# Mutations in a nanobody designed against a Balneolales AraC-type domain

Target sequence: MAVRCEITYPSGDQFPERGILSETVHKNDHTALVVMHLAPGEELNEHTSKFPVWIQTMDGQGVLKTPTEEHEMRPGTWIFLNPSEEHAVYPSGDRILRFALVIMK

Starting nanobody (VHH): QVQLVESGGGLVQAGGSLRLSCAASGFTFRNNDMAWYRQAPGKEREWVAAISDSGGDTKYADSVKGRFTISRDNAKNTVYLQMNSLKPEDTAVYYCYVDTYREYWGQGTQVTVSA

Structure prediction before any mutation:
């Protein structure tokens, strides 16, 4: 039986300079890969995921807050969230905050 | 941020037709499956129809198969529900739905089918 992989490539498309954009990169039965784009001054208000999620900061700066913790987001930072862990994300500074969500179903 | 705005609901006599629309923004619409759900008074929300990201695959609840058609226009970021041969049992609030990094629901549009 041959082993197959699934591949996606960045589109290179320009993204909005204002607001929040959820960019679905890939989904299958096991995972969802989403890149979030938060303009300066936006915030991703408190919410939860029903699945465990890894978050990696790709560009920009920000803060992830839970009810009990605050974590700096800078390029290369990985944060793991258990299912149902309430969190919010706040960009810092004048740059778009971009981060990847690896959602494990 | 993700927004889903339904329109096209109203009051219609049994046997009539309505076309619902859902305008979507804040996510890469063309990369996400979309669905319609409905909720009648006193009942749980139930799935009605789903359409794949490309529009090439559609699925329907048995109760609406043959009468309802889901479609999408990826250039307009809009999903549609054409409802034909409406019955009083179709009376409900109809919700547009997408699951990106979490589930999102529109605010709904009321469909009322009189006998």
């Amino acid at each position: 039986m041959a082993v197959r992989c699934e591949i996606t490539y960045p589109s290179g498309d320009q993204f909005p300079e204002r607001g929040i954009l959820s960019e679905t990169v890939h989904k299958n039965d096991h995972t969802a890969l989403v890149v979030m784009h938060l303009a300066p001054g936006e915030e991703l208000n408190e919410h939860t995921s029903k699945f465990p999620v890894w978050i990696q900061t790709m560009d920009g700066q920000g803060v992830l807050k839970t009810p009990t913790e605050e974590h700096e987001m800078r390029p290369g930072t990985w944060i793991f969230l258990n299912p149902s862990e309430e969190h919010a994300v706040y960009p810092s500074g004048d740059r778009i905050l971009r981060f990847a969500l690896v959602i494990m179903k | 941020q993700v927004q889903l705005v339904e329109s096209g609901g109203g009051l219609v006599q049994a046997g009539g037709s309505l076309r619902l629309s859902c305008a979507a923004s804040g996510f890469t619409f063309r990369n996400n499956d979309m669905a319609w759900y409905r909720q009648a008074p006193g009942k749980e929300r139930e799935w009605v129809a789903a359409i794949s990201d490309s529009g090439g695959d559609t699925k329907y609840a048995d109760s609406v198969k043959g009468r309802f058609t889901i479609s999408r226009d990826n250039a307009k970021n809009t999903v549609y529900l054409q409802m034909n041969s409406l019955k009083p049992e179709d009376t409900a609030v109809y919700y547009c739905y997408v699951d990106t990094y979490r589930e999102y629901w529109g605010q709904g549009t009321q469909v009322t089918v009189s006998a």

The target was an AraC-type arabinose-binding/dimerisation domain-containing protein from Balneolales. Its site included a strand running from Ile20 to Val25, the nearby Lys27, and the hydrophobic strand residues Val34, Met36, Leu101 and Ile103. Loops contributed Asp13, Pro16, Leu44, His47 and Lys50, among others. All structures and binding outcomes described here were computed by a prediction model, not measured. Residues are numbered sequentially along each chain, not by an antibody scheme.

In the starting model, binder Gln1 and the CDR1 residues Gly26 and Thr28 formed backbone-to-backbone hydrogen bonds with the target strand at Ile20 and Ser22. Further along CDR1, Arg30 made a salt bridge with target Asp13, while Asn31 and Asn32 met target Thr24. CDR3 made contact through Asp99, Tyr101, Arg102 and Glu103. This design served as the initial running best.

## Trial 1: Tyr101→Lys

Tyr101→Lys, in CDR3, had a strongly negative predicted effect. The tyrosine had rested against target Ser22, Met36, Leu44, His47 and Leu101, whereas the lysine variant could not be placed with confidence. A flexible, positively charged side chain was probably a poor substitute for the ring on this largely nonpolar patch.

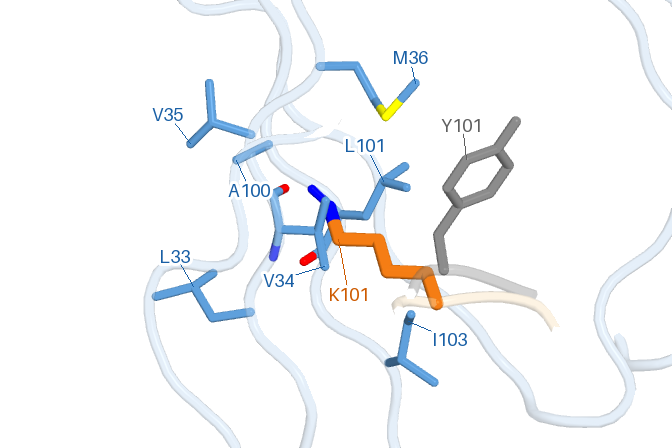
Tyr101→Lys laid onto the earlier design's pose, with the old side chain in gray, the new one in orange, and target residues including Val34, Met36 and Leu101 in blue. In every panel, a dashed line is a polar contact in that particular model; the text counts only contacts that most of the models share.

## Trial 2: Phe27→Tyr + Asn31→Leu

The CDR1 pair Phe27→Tyr + Asn31→Leu came out behind in the prediction. Binder Phe27 had lain against target Ser22, and Asn31 had hydrogen-bonded to the backbone of target Thr24. A leucine side chain cannot make that bond, which may have mattered, but no reliable pose emerged and the two mutations were not separated.

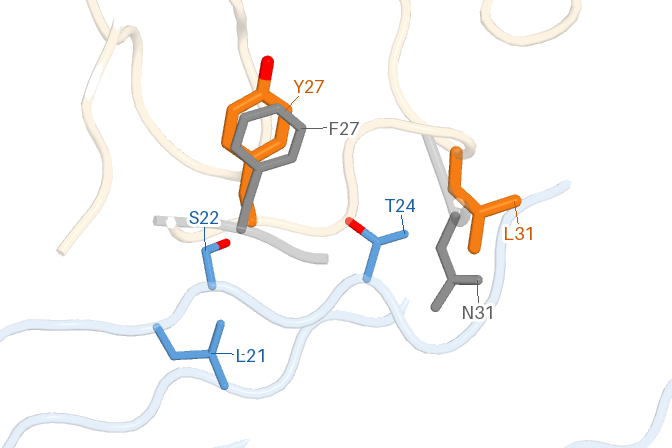
Phe27→Tyr + Asn31→Leu beside target Leu21, Ser22 and Thr24.

## Trial 3: Tyr101→Phe + Glu103→Tyr

With Tyr101→Phe + Glu103→Tyr in CDR3, the modelled interaction became much weaker. Position 101 kept its ring but lost its hydroxyl, and position 103 lost the carboxylate that had formed a salt bridge with target Lys50. Either loss, or the added bulk at 103, could have been responsible; the variant's placement was too uncertain to tell.

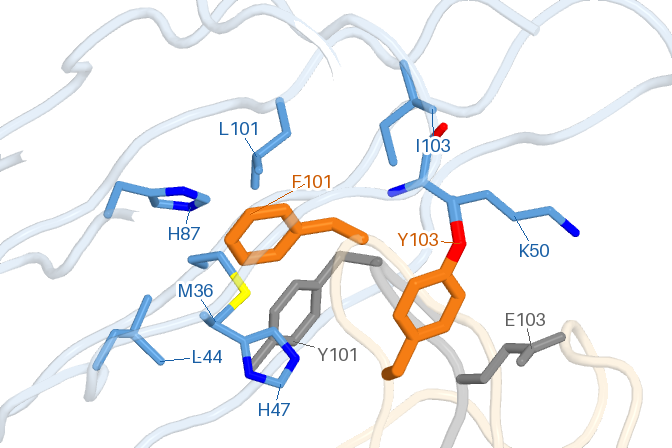
Tyr101→Phe + Glu103→Tyr among target residues including Met36, Leu44, His47 and Lys50.

## Trial 4: Phe27→Lys + Asn31→Leu

Phe27→Lys + Asn31→Leu fell far behind the running best in the prediction. The pair removed the ring beside target Ser22 and the amide bonded to target Thr24, and left no dependable pose. Trial 2 had carried the same leucine with a smaller penalty, suggesting that binder position 27 tolerated an aromatic ring better than a charged chain.

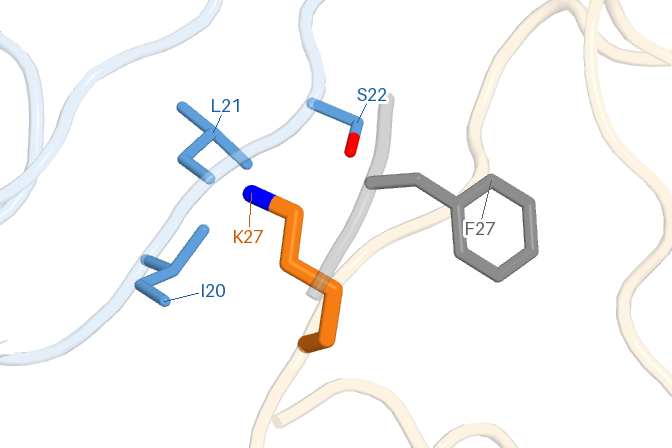
Phe27→Lys laid onto the earlier design's pose, near target Ile20, Leu21 and Ser22.

## Trial 5: Tyr101→Pro

For Tyr101→Pro, the predicted effect was large and negative. Proline offers neither the reach of the ring that had touched target Met36, Leu44 and His47 nor a polar side chain. It also restricts the backbone and may have distorted CDR3, although the model gave no trustworthy arrangement in which to check this.

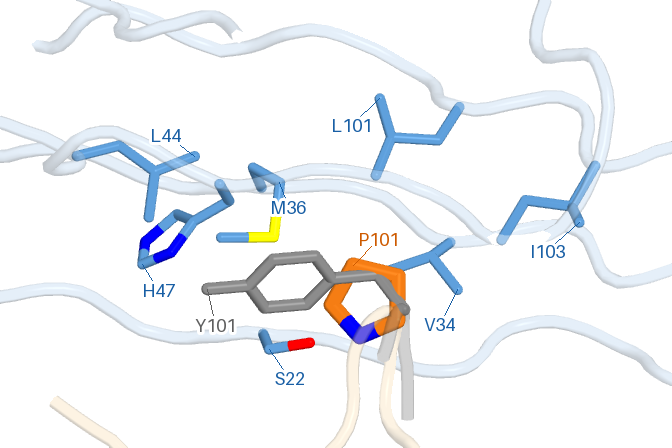
Tyr101→Pro with target residues including Ser22, Met36, Leu44 and His47.

## Trial 6: Asn32→Ile + Glu103→Leu

Asn32→Ile + Glu103→Leu weakened the modelled interaction, so the starting design remained the running best. Asn32 in CDR1 had hydrogen-bonded to target Thr24 and Lys27, and Glu103 in CDR3 had paired with target Lys50. Hydrocarbon side chains can supply none of these bonds, a plausible cause of the decline, though the new contacts could not be established.

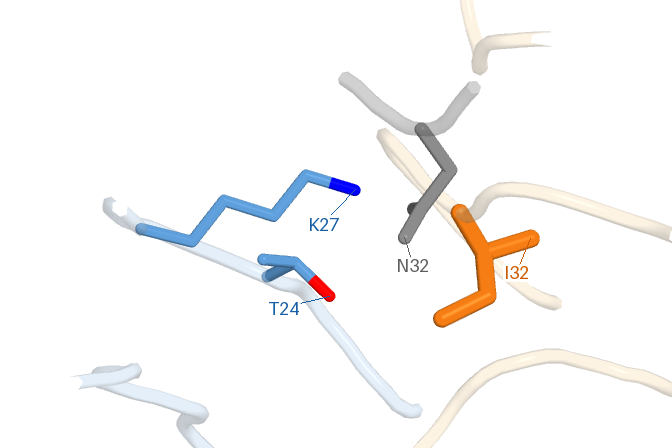
Asn32→Ile next to target Thr24 and Lys27.

## Trial 7: Tyr101→Asp

Tyr101→Asp came out ahead in the prediction and became the running best. The aspartate gave up the ring's contacts with target Leu44, His47 and Leu101, stayed against Met36, and formed a hydrogen bond to Ser22. Given the results with lysine and proline, the gain probably came from a short side chain placing a hydrogen-bond acceptor near target Ser22, more than from removal of the ring.

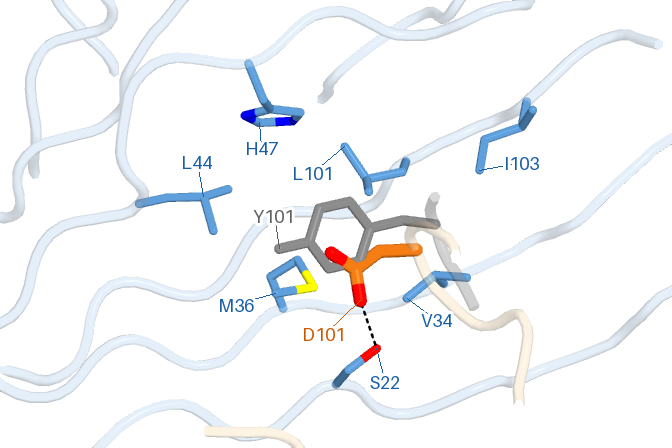
Tyr101→Asp with target residues including Ser22, Val34, Met36 and Leu44.

## Trial 8: Phe27→Gln

Phe27→Gln, made on the Asp101 design, had a negative predicted effect. The glutamine lay against target Ile20 instead of Ser22, and the binder shifted. Its Thr28 gained a backbone bond to target Ile20 and, along with Arg30, met target Leu21.

In exchange, binder Gln1 and Gly26 lost their backbone bonds to the strand, and Thr28 left target Glu23. A nonpolar residue at 27 may therefore have helped to hold CDR1 in register with the strand.

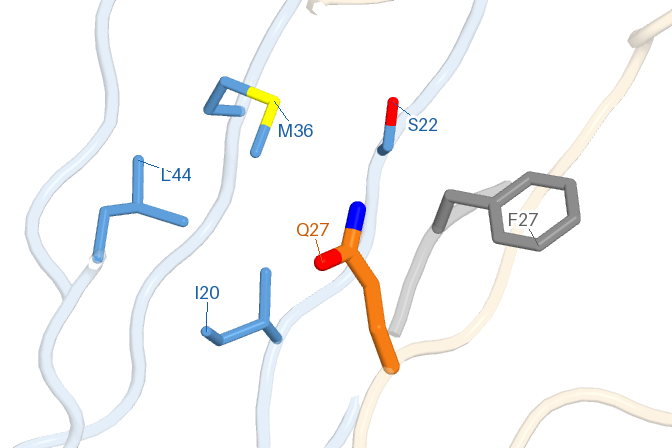
Phe27→Gln with the old binder laid onto the new pose, near target Ile20, Ser22, Met36 and Leu44.

## Trial 9: Gly26→Tyr + Thr28→Val

With Gly26→Tyr + Thr28→Val, the modelled interaction grew stronger, and both CDR1 mutations were carried forward. Each position kept its backbone bond to target Ser22. Val28 still touched target Glu23 but lacked the threonine's hydrogen bond to the Thr24 backbone.

Elsewhere, binder Gln1 settled against target Ile20 and Leu44, while Asn32 lost its bond to target Lys27. Improved packing may have outweighed the lost polar contacts, but this trial alone could credit neither mutation.

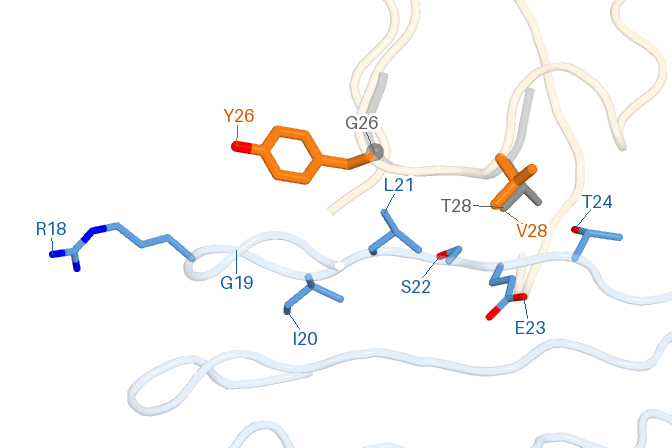
Gly26→Tyr + Thr28→Val along target residues Arg18 to Thr24.

## Trial 10: Asn31→Arg

Asn31→Arg left the prediction essentially unchanged and was not retained. The arginine preserved the contacts with target Thr24, reached the backbone of target Tyr9 and Pro10 with hydrogen bonds, and touched Ser11. Binder Tyr26 also gained contact with target Pro16, and Val28 with target Ser11 and Asp13. These additions brought no clear advantage, perhaps because ordering and desolvating a long charged side chain offset them.

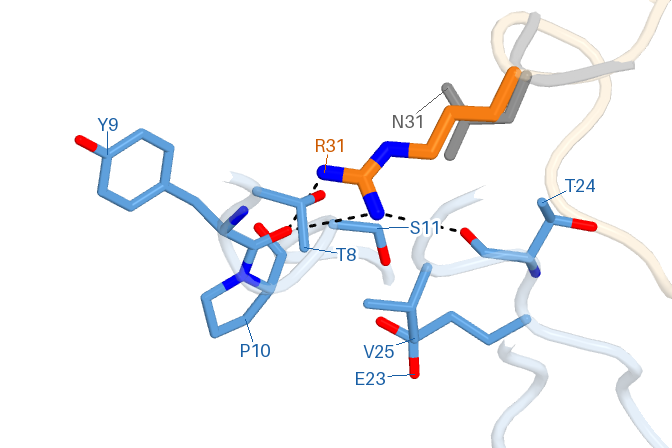
Asn31→Arg near target residues including Tyr9, Pro10, Ser11 and Thr24.

## Trial 11: Val28→Ala + Arg102→Asn

Val28→Ala + Arg102→Asn finished behind the running best in the prediction. Ala28 kept the valine's contacts with target Ser22 and Glu23. In CDR3, Arg102 had only grazed target Leu44, Asn45 and His47, and the asparagine was similarly loose beside His47 and Thr48. The clearest loss was indirect: binder Arg30 no longer formed its salt bridge with target Asp13. That could account for the decline, but it could not be traced to either mutation.

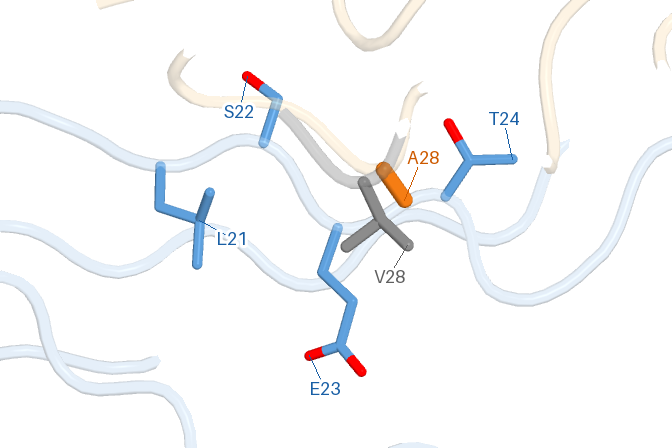
Val28→Ala beside target Leu21, Ser22, Glu23 and Thr24.

## Trial 12: Asp101→Ile + Arg102→Trp

The predicted effect of Asp101→Ile + Arg102→Trp was strongly negative. Two charged CDR3 residues became hydrophobic, and the model found no convincing placement for the binder. Losing the aspartate's hydrogen bond to target Ser22 would fit trial 7, although the bulky tryptophan could also have interfered.

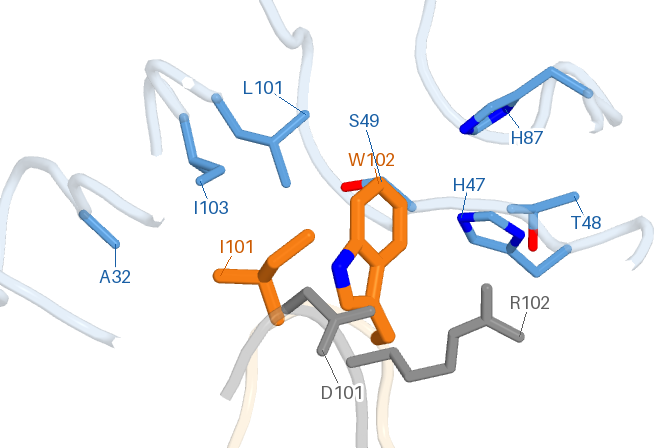
Asp101→Ile + Arg102→Trp with target residues including His47, Thr48, Leu101 and Ile103.

## Trial 13: Asp99→Ser + Thr100→His

Asp99→Ser + Thr100→His, both in CDR3, made the modelled interaction far weaker. Asp99 had made a backbone hydrogen bond to target Lys27, and Thr100 had sat just within reach of target Ser22, Thr24, Val34 and Ile103. Histidine may have been too large or too polar for that space. With the variant's pose unresolved, a cost from removing the charge at 99 remained possible too.

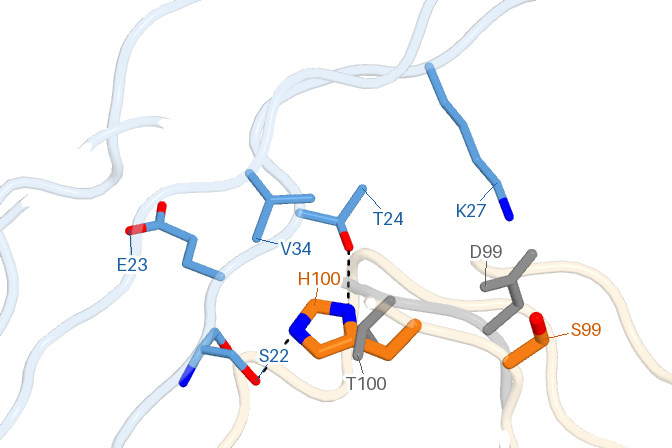
Asp99→Ser + Thr100→His near target residues including Ser22, Thr24, Lys27 and Val34.

## Trial 14: Thr100→Arg + Tyr104→Trp

Thr100→Arg + Tyr104→Trp came out far behind in the prediction. Both CDR3 residues had made only marginal contact, Tyr104 with target Ser22, and enlarging them yielded no credible complex. Arginine may have crowded the space near target Val34 or been repelled by target Lys27, but its effect was not separated from that of the tryptophan.

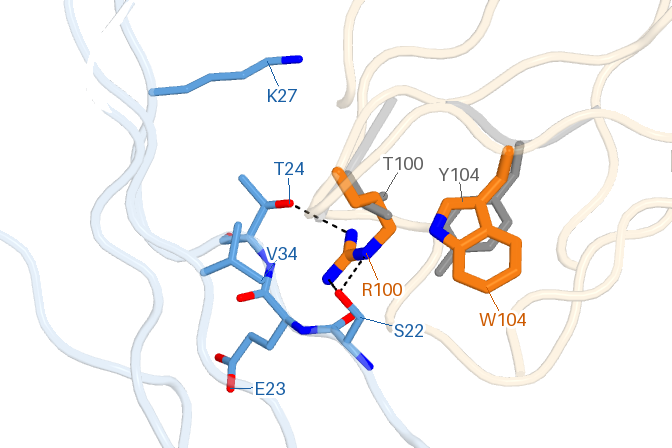
Thr100→Arg + Tyr104→Trp with target Ser22, Glu23, Thr24, Lys27 and Val34.

## Trial 15: Phe27→Met + Thr100→Ile

Phe27→Met + Thr100→Ile had a positive predicted effect, and the pair joined the running best. Ile100 fitted against target Ser22 and Val34, which the threonine had only skimmed, whereas Met27 made just light contact with target Leu21 and Ser22. Binder Gln1 left target Leu44, and Val28 lost its backbone bond to target Ser22.

Isoleucine keeps threonine's branched shape while replacing its hydroxyl with an ethyl group, a reasonable match for a valine surface. The contacts thus pointed to position 100, though neither mutation was tested alone.

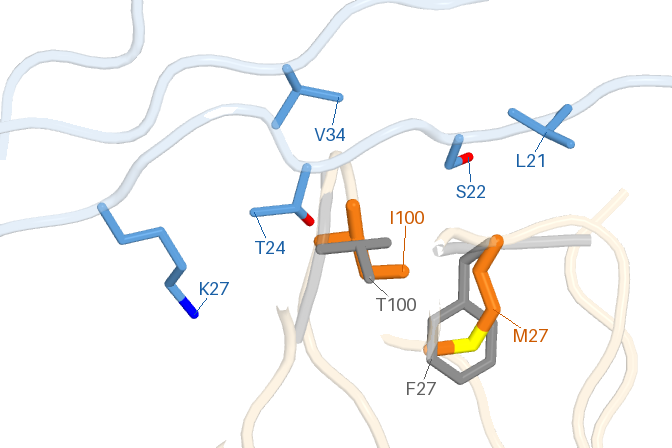
Phe27→Met + Thr100→Ile among target residues including Leu21, Ser22 and Val34.

## Trial 16: Tyr26→Gly

Tyr26→Gly, which restored the starting residue, weakened the modelled interaction. The backbone bond to target Ser22 survived, but the ring's contact with target Pro16, present in the running best, disappeared, as did the packing of binder Gln1 against target Ile20. This single mutation isolated a contribution from the tyrosine, which probably both covered Pro16 and supported the binder's N-terminus.

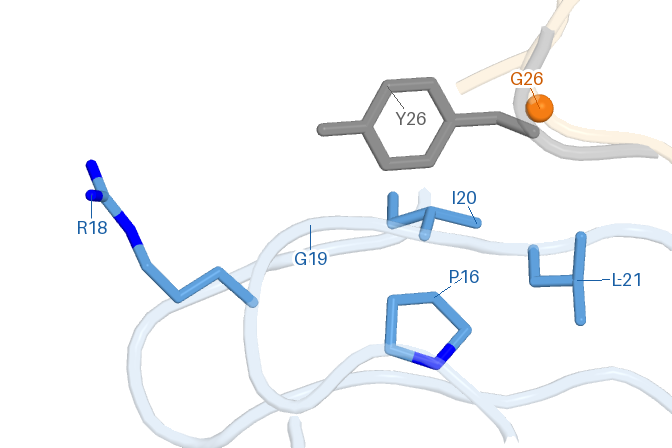
Tyr26→Gly near target Pro16, Arg18, Gly19, Ile20 and Leu21.

## Trial 17: Arg102→Pro

Arg102→Pro put the design far behind in the prediction. In the running best, the arginine had leaned on target His47; with proline, the binder's position became uncertain. That modest contact hardly explained so large a drop. More likely, proline's constrained ring and missing amide hydrogen disturbed the CDR3 backbone next to Ile100 and Asp101.

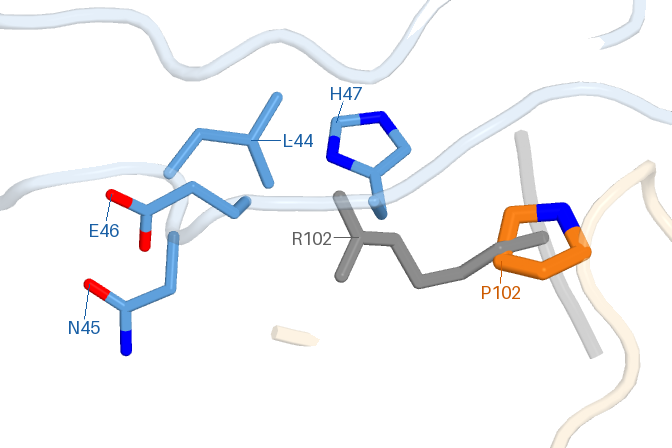
Arg102→Pro beside target Leu44, Asn45, Glu46 and His47.

## Trial 18: Tyr26→Gly + Arg102→Pro

For Tyr26→Gly + Arg102→Pro, the predicted effect was strongly negative, and the running best was kept. The pair removed the side chains that had met target Pro16 and His47, and no well-defined pose remained. Each mutation had been unfavorable alone, and proline by itself had been enough to cause a large decline.

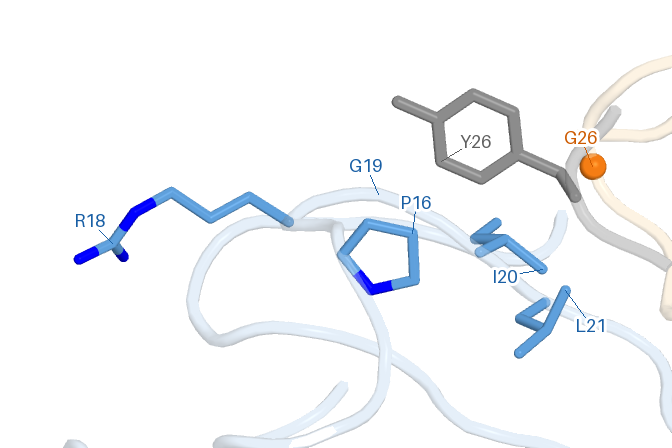
Tyr26→Gly in the double mutant, with target Pro16 and Arg18 to Leu21.

## The best design and what the target favors

The overall best was the design from trial 15: QVQLVESGGGLVQAGGSLRLSCAASYMVFRNNDMAWYRQAPGKEREWVAAISDSGGDTKYADSVKGRFTISRDNAKNTVYLQMNSLKPEDTAVYYCYVDIDREYWGQGTQVTVSA

It carried Gly26→Tyr + Phe27→Met + Thr28→Val + Thr100→Ile + Tyr101→Asp and came out far ahead of the starting nanobody in the prediction. Confidence in its modelled interface was moderate.

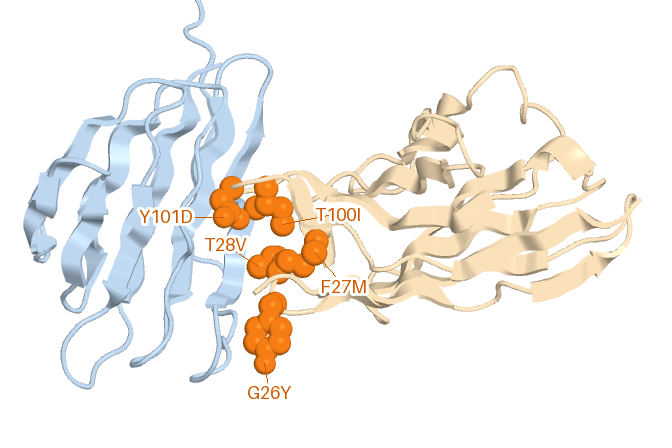
The whole final complex, with the target in pale blue, the binder in pale orange, and side chains that differ from the start as orange spheres.

The predictions favored a binder that followed the target strand from Ile20 to Thr24. Binder Gln1 and Tyr26 supplied backbone hydrogen bonds, Asn31 and Asn32 bonded to target Thr24, and Arg30 paired with target Asp13. Tyrosine was preferred to glycine at binder position 26, where it could reach target Pro16. Nonpolar phenylalanine or methionine appeared to suit position 27, and valine was accommodated at 28, against target Glu23.

In CDR3, the predictions favored compact side chains matched to their surroundings. Aspartate at 101 hydrogen-bonded to target Ser22 and was beneficial on its own. Isoleucine at 100 covered target Val34, although its benefit was seen only together with Met27. Binder Arg102 lay against target His47, and Tyr104 added a hydrogen bond to target Ser22, the residue on which both loops converged.

The predictions disfavored proline at binder positions 101 and 102, lysine at 101, and glutamine or lysine at 27. Evidence from paired mutations also argued against large polar residues at 100 and against hydrophobic replacements for Asn31, Asn32, Asp101 or Glu103. Extra contacts alone, as with arginine at 31, did not ensure stronger predicted binding.